# A nanobody against a Fructilactobacillus HicB antitoxin

A tyrosine on a beta strand lay at the centre of the modelled site on the target, a type II toxin-antitoxin system HicB family antitoxin from Fructilactobacillus. All structures and binding effects described here were computed, not measured.

Target sequence: MAEKILVYPVILKQEAHDVFVTIPDIDGGYTQGDNVEDAIRMAQDAMGNLLEDVDGKDYPQASNPNDLKLQDDENLVYVAINIDDFKRRYSKTVRTNVTIPKALKEKAKQEHINLSRVLTDALYEVMR

Starting nanobody (VHH), 117 residues: EVQLVESGGGLVQPGGSLRLSCAASGGTISGYIIGWFRQAPGKEREFVAAIFVRSGSTAYADSVKGRFTISADNSKNTAYLQMNSLKPEDTAVYYCAKIGRGGRLDWGQGTLVTVSS

In silico complex, binder last:
């Protein structure tokens, strides 16, 4: 199965307490992160979330970096996303109630485990 | 958590002006990106404007630049969209949204703007 990888230029602007993210080629393509590493992750997530309902050949064309004008406090990075994988993992979600052993829930809380993500990944694995 | 309520929509003649409000409750808008989107009948929802409330930085869709102005008032926990020189093609339901981490959108209920003679 061929999977589609999208790559877009992303503009990062360091601010006093966070990093402002602009994705020029995606309508409404804004987010922010706590630092550069987090901002790059947030940019990838924003690409996936904003393009979730876009079909096949309708993805925005990436700008030529030479056509983008950066301010002195801005940096350009390329961010890639496997959009097909993103759509499979992070499509629209619904609330579901589950019951798990108390000791397991308490340990998961201590380790800061995201139960919804673990459940989703496990379901995909089981349903292969 | 943060709930957004739009207001200020209505019927207006071409060339007229209207100000939309996006009042937030259950949390402050400072530190967030607040955006306006619109959806005309039979069309996809499209971006209109955004403001980074903390810094005051703004962004606009090309179709509204020079006519629309987004602003925020932290003391009233409210964002505004001032719409001037309105055209029939601006007719849409306008949605306010909190643009969160990873571009996740938390929408308001929408307010209808009709530009017609």

Numbering is sequential along each chain, not by an antibody scheme. Initially, binder Ile33, Phe47, Ala50, Phe52, Ala59 and Ile99 surrounded that tyrosine, target Tyr30, while binder Arg101 paired with target Asp34 and Asp38. Each round made replacements in the incumbent, the best design so far.

1. I99D and L105R, both in CDR3, gave a variant predicted to bind far more tightly than the starting design. Binder Ile99 had rested against target Tyr30, whereas Asp99 hydrogen-bonded to target Thr31. Binder Leu105 had made no stable contact, but Arg105 lay against target Tyr30 and hydrogen-bonded to the backbone of Gly28 and Tyr30. Binder Ser55 and Ser57 also gained bonds to target Glu15. Satisfying polar groups along the strand probably helped, though neither replacement could be credited alone. Both were carried forward.

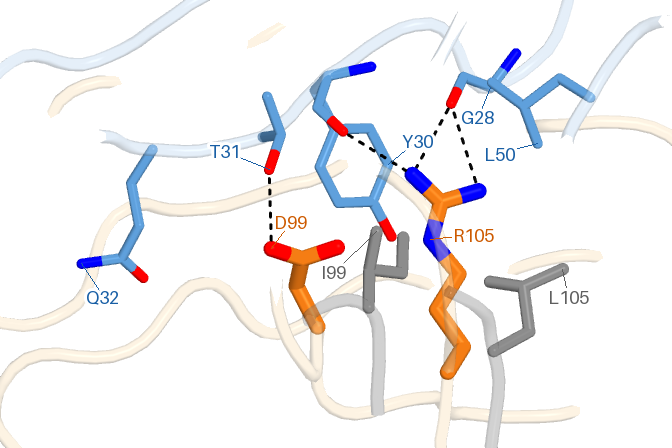
I99D and L105R, with old side chains gray, new ones orange, and target residues including Gly28, Tyr30 and Thr31 blue. Dashes in these pictures mark polar contacts in a single prediction; the text counts only contacts that most of the models share.

2. R54S in CDR2 and G100L in CDR3 boosted predicted affinity. Binder Ser54 gave up the salt bridge from Arg54 to target Asp18, and position 100 had no lasting target contact as glycine or leucine. Binder Asp99 gained packing against target Tyr30, and binder Arg101 against target Gln32, but contacts at the replaced positions did not explain the improvement. This variant became the incumbent.

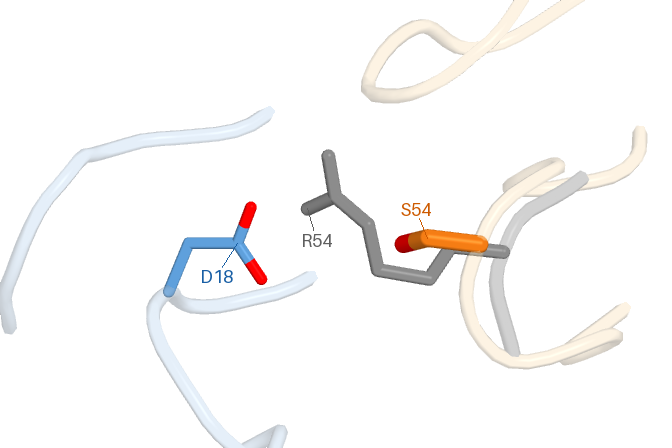
R54S, shown with target Asp18.

3. Against the incumbent, the variant with I33H in CDR1 and G103T in CDR3 was predicted to be much the weaker binder. Binder Ile33 had nestled among target Phe20, Tyr30, Thr31 and Gln32, while binder Gly103 grazed target Thr31, Ala46 and Leu50. The variant could not be placed reliably. Polar histidine may have suited the aromatic patch poorly, or threonine may have crowded the loop. Neither was kept.

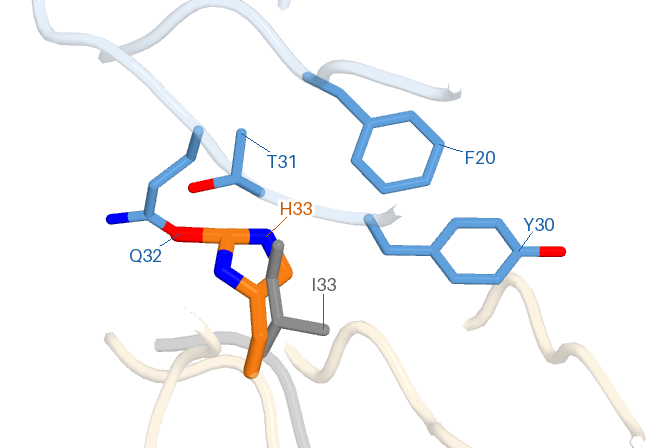
I33H, shown with target Phe20, Tyr30, Thr31 and Gln32.

4. With G102T and R105P in CDR3, the binder was modelled to grip far worse. Binder Gly102 had bonded through its backbone to target Thr31, Ala46 and Asn49; in the shifted pose, Thr102 only brushed target Asn49 and Asn114. Binder Pro105 retained none of the arginine's contacts. A branched side chain in place of glycine and a rigid proline could each have distorted the loop. The incumbent stood.

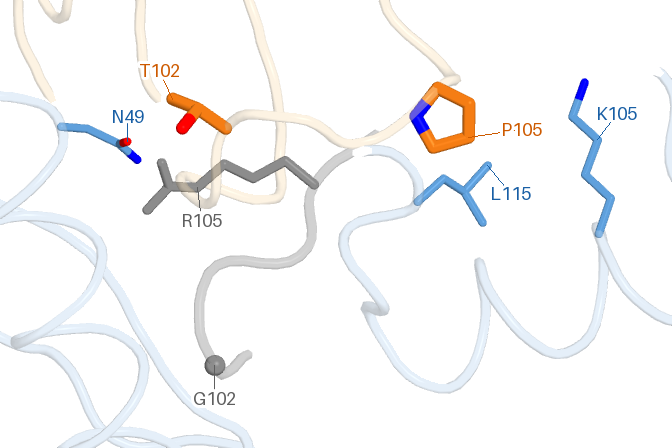
G102T and R105P with target Asn49, Lys105 and Leu115, the old binder overlaid on the new pose.

5. The G103K and R105N form, again altered in CDR3, was expected to hold the target far less tightly. Neither new side chain found a stable partner, the pose moved, and binder Ile33 left target Tyr30. Asparagine was probably too short to reach the backbone that binder Arg105 had bonded, and lysine may not have fitted in the glycine's place. Both were discarded.

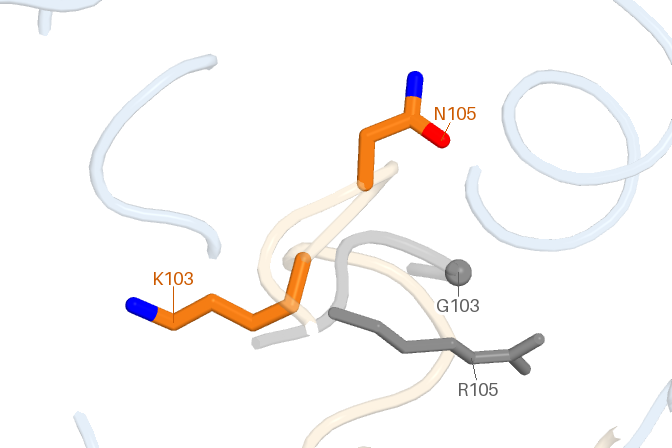
G103K and R105N, with the old binder overlaid on the new pose and no target residue near enough to draw.

6. The computed result for D99K and R105K in CDR3 was far weaker binding. Binder Asp99 and Arg105 had together bonded to target Gly28, Tyr30 and Thr31, but the variant yielded no trustworthy pose for comparison. Reversing the charge at position 99 removed a hydrogen-bond acceptor and may have unsettled an already arginine-rich loop. The incumbent remained.

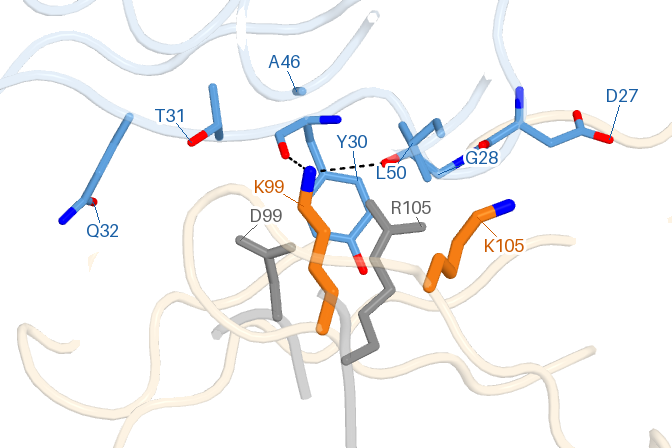
D99K and R105K, with target residues including Gly28, Tyr30 and Thr31.

7. Y32K in CDR1 with R105K in CDR3 was predicted to bind much more weakly than the incumbent. Binder Tyr32 had lightly touched target Gln32 and His112, and lysine kept only the former. Binder Lys105 preserved the packing and backbone bond to target Tyr30 but missed Gly28. Arginine's broad guanidinium group may bridge backbone carbonyls better than an amine, although these modest contact changes did not fully explain so large a loss. The pair was dropped.

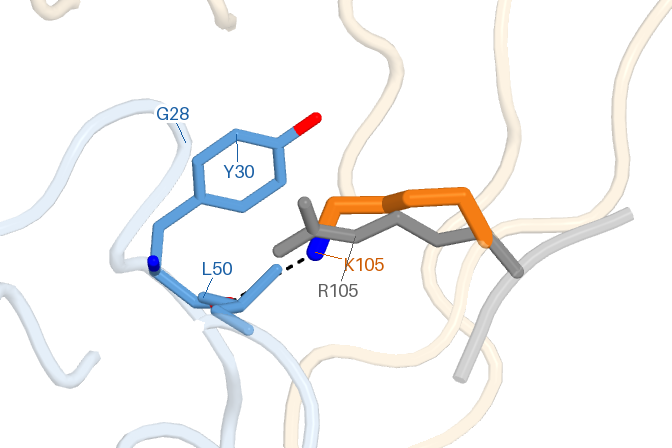
R105K, shown with target Gly28, Tyr30 and Leu50.

8. G35R in CDR1 and R101I in CDR3 severely compromised predicted affinity. Binder Gly35 had only skimmed target Tyr30, while Arg35 bonded to the target backbone at Gly28 and Tyr30. Binder Ile101 still met target Met42 but could not form the salt bridges to Asp34 and Asp38. The pose shifted, separating binder Ile33 from target Phe20 and Tyr30. Lost charge pairing, added bulk or both may have been responsible, and neither replacement was retained.

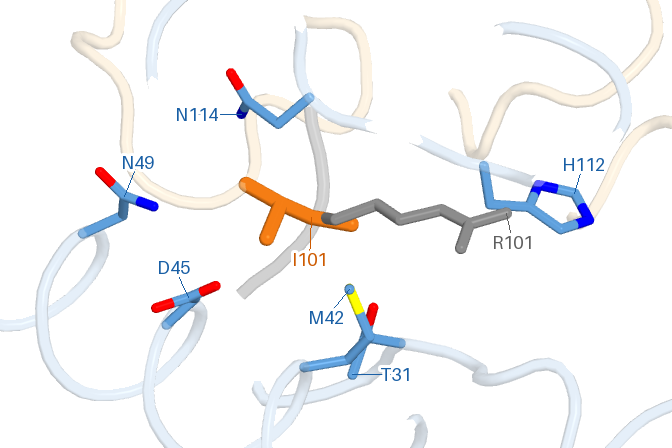
R101I with target residues including Met42, Asp45 and His112, the old binder overlaid on the new pose.

9. The variant with A59L in CDR2 and R105G in CDR3 was modelled as a far weaker binder than the incumbent. Binder Leu59 reached target Phe20, Thr22 and Tyr30, where alanine had made no stable contact. However, binder Gly105 lost the arginine's interactions, and binder Asp99 let go of target Thr31. Extra hydrophobic packing apparently could not offset these losses. The incumbent was unchanged.

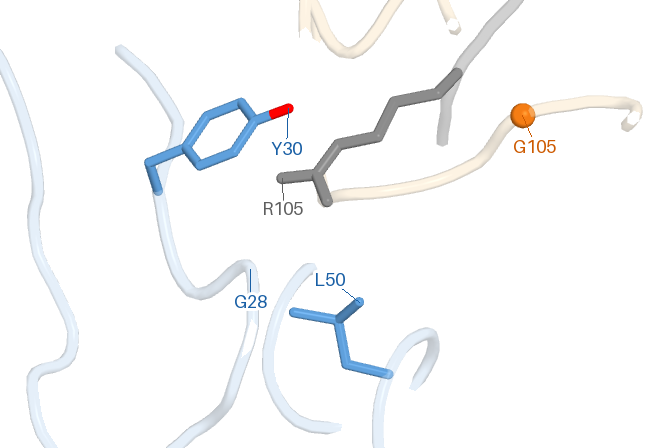
R105G, shown with target Gly28, Tyr30 and Leu50.

10. With G31S in CDR1 and S57G in CDR2, the predicted grip worsened. Binder Ser31 lost the backbone bond that glycine had made to target Gln32. Binder Ser57 had hydrogen-bonded to target Lys13 and Glu15 and leaned on Phe20; glycine, lacking the hydroxyl side chain, did none of this. Either loss could have mattered, and both replacements were set aside.

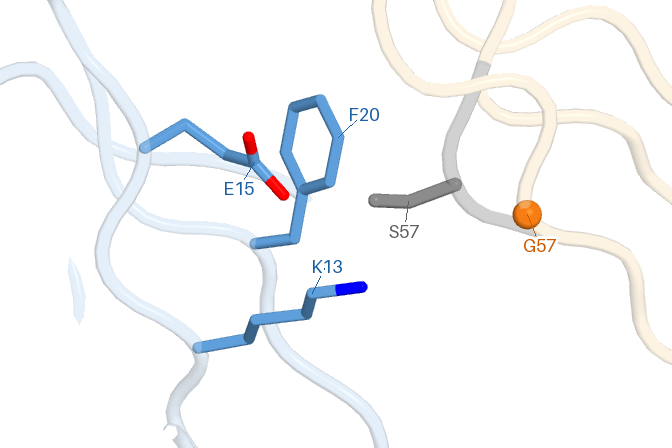
S57G, shown with target Lys13, Glu15 and Phe20.

11. The form carrying S55D in CDR2 and R101P in CDR3 was expected to grip far less tightly. Binder Asp55 put a negative charge beside target Glu15, where serine had offered a hydrogen bond. Binder Pro101 lost the salt bridges and only grazed target Met42, while binder Asp99 and Gly102 lost their bonds to target Thr31. Repulsion and a disturbed CDR3 plausibly both contributed. The incumbent held.

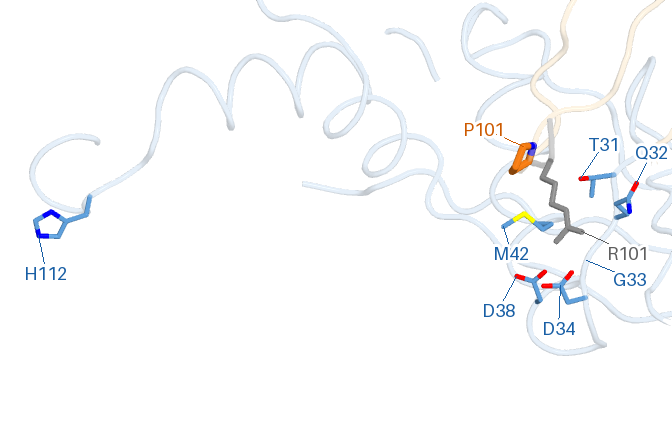
R101P, with target residues including Asp34, Asp38 and Met42.

12. For G31A in CDR1 and F52L in CDR2, the computed outcome was tighter binding. Binder Ala31 preserved the backbone bond to target Gln32, which serine had lost. Binder Leu52 stayed against target Glu15 and Phe20 but gave up the phenylalanine's contacts with Asp18 and Gln32. Leucine may have fitted more comfortably, or alanine steadied its loop, but the contacts offered no clear explanation. Both entered the incumbent.

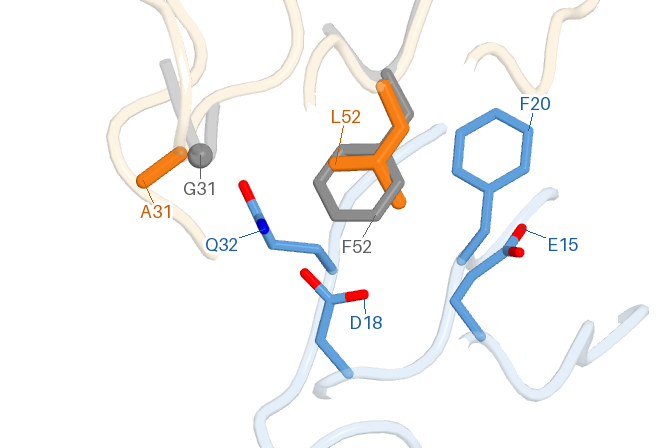
G31A and F52L, shown with target Glu15, Asp18, Phe20 and Gln32.

13. A50L in CDR2 with R101G in CDR3 was predicted to bind more weakly than the new incumbent. Binder Leu50 added target Phe20 to the Tyr30 contact that alanine had made. Binder Gly101 forfeited the salt bridges, and binder Ser57 lost packing against target Lys13 and Phe20. The added nonpolar contact seemingly did not compensate, and neither replacement was adopted.

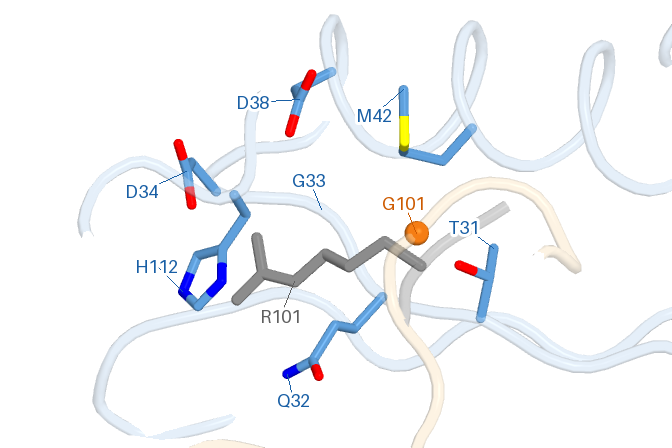
R101G, with target residues including Gln32, Asp34, Asp38 and Met42.

14. S55G in CDR2 and D99N in CDR3 reduced modelled affinity. Binder Gly55 still bonded to target Glu15, through its backbone, but lost the serine's packing. Binder Asn99 remained against target Tyr30, yet both it and binder Gly102 lacked the earlier bonds to target Thr31. This suggested that the carboxylate organised the loop better than a similarly sized amide, though its effect was not isolated. The incumbent stayed.

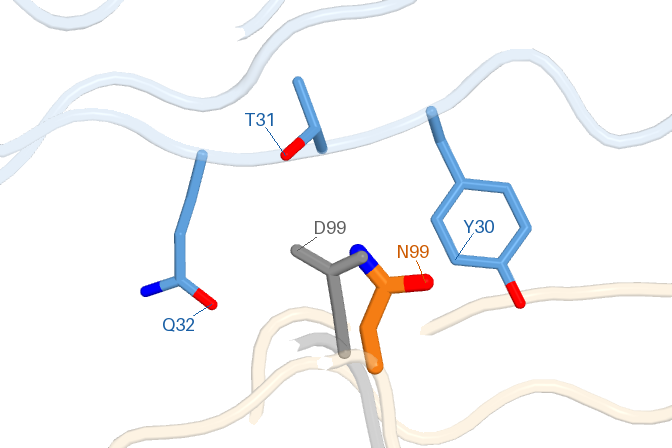
D99N, shown with target Tyr30, Thr31 and Gln32.

15. Compared with the incumbent, the CDR3 variant with D99N and R101Y was predicted to be by far the weaker binder. Binder Asn99 bonded to the backbone of target Tyr30 instead of to Thr31. Binder Tyr101 lay against target Met42 and His112 but had no charge to pair with Asp34 and Asp38. Binder Leu52 and Ser55 also lost interactions with target Glu15. Aromatic packing was probably a poor substitute for salt bridges here. Neither replacement was kept.

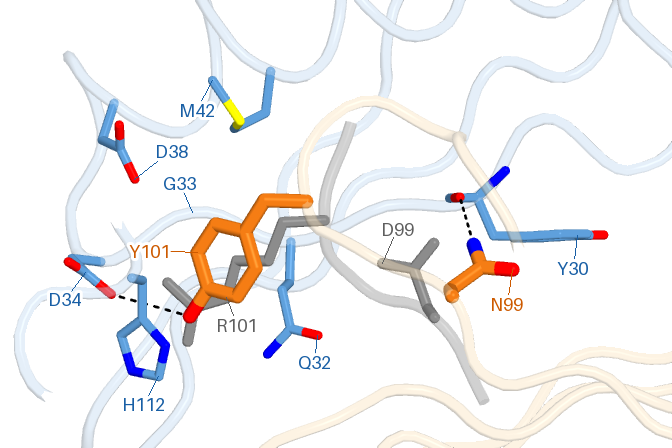
D99N and R101Y, with target residues including Tyr30, Asp34, Asp38, Met42 and His112.

The best design came from round 12 and carried G31A, F52L, R54S, I99D, G100L and L105R. It was predicted to bind far better than the start, with a confidently modelled interface.

Final sequence: EVQLVESGGGLVQPGGSLRLSCAASGGTISAYIIGWFRQAPGKEREFVAAILVSSGSTAYADSVKGRFTISADNSKNTAYLQMNSLKPEDTAVYYCAKDLRGGRRDWGQGTLVTVSS

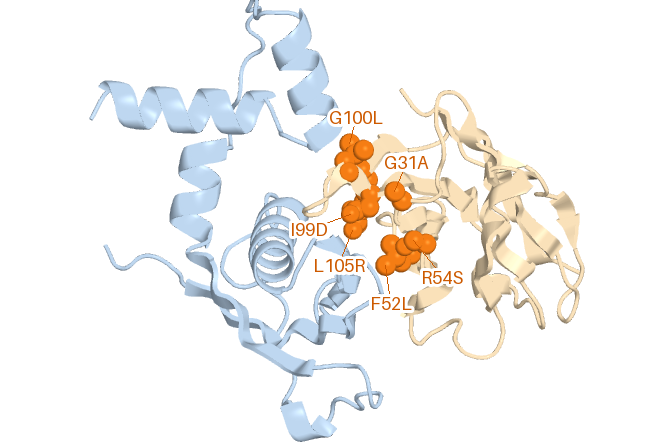
The whole final complex, with the target pale blue, the binder pale orange, and side chains that differ from the start as orange spheres.

The predictions favored a nonpolar cradle for target Tyr30 and Phe20, supplied by binder Ile33, Ala50 and Leu52 and framework Phe37 and Phe47. Around it they favored specific polar partners in CDR3: aspartate at 99 for target Thr31, arginine at 105 for the backbone of target Gly28 and Tyr30, and arginine at 101 for target Asp34 and Asp38. Small binder residues completed the preferred interface, with glycines at 102 and 103 beside the target helix bearing Ala46 and Asn49, alanine at 31 by target Gln32, and serines at 55 and 57 facing target Glu15.

Because replacements came in pairs, these individual preferences remained inferences. The most consistent was to keep binder Arg101 and Arg105, since every variant that gave up either was predicted to bind worse, even with new hydrophobic contacts. The predictions also argued against lysine or asparagine at binder position 99, histidine at 33, bulk at 35, 102 or 103, and a negative charge beside target Glu15.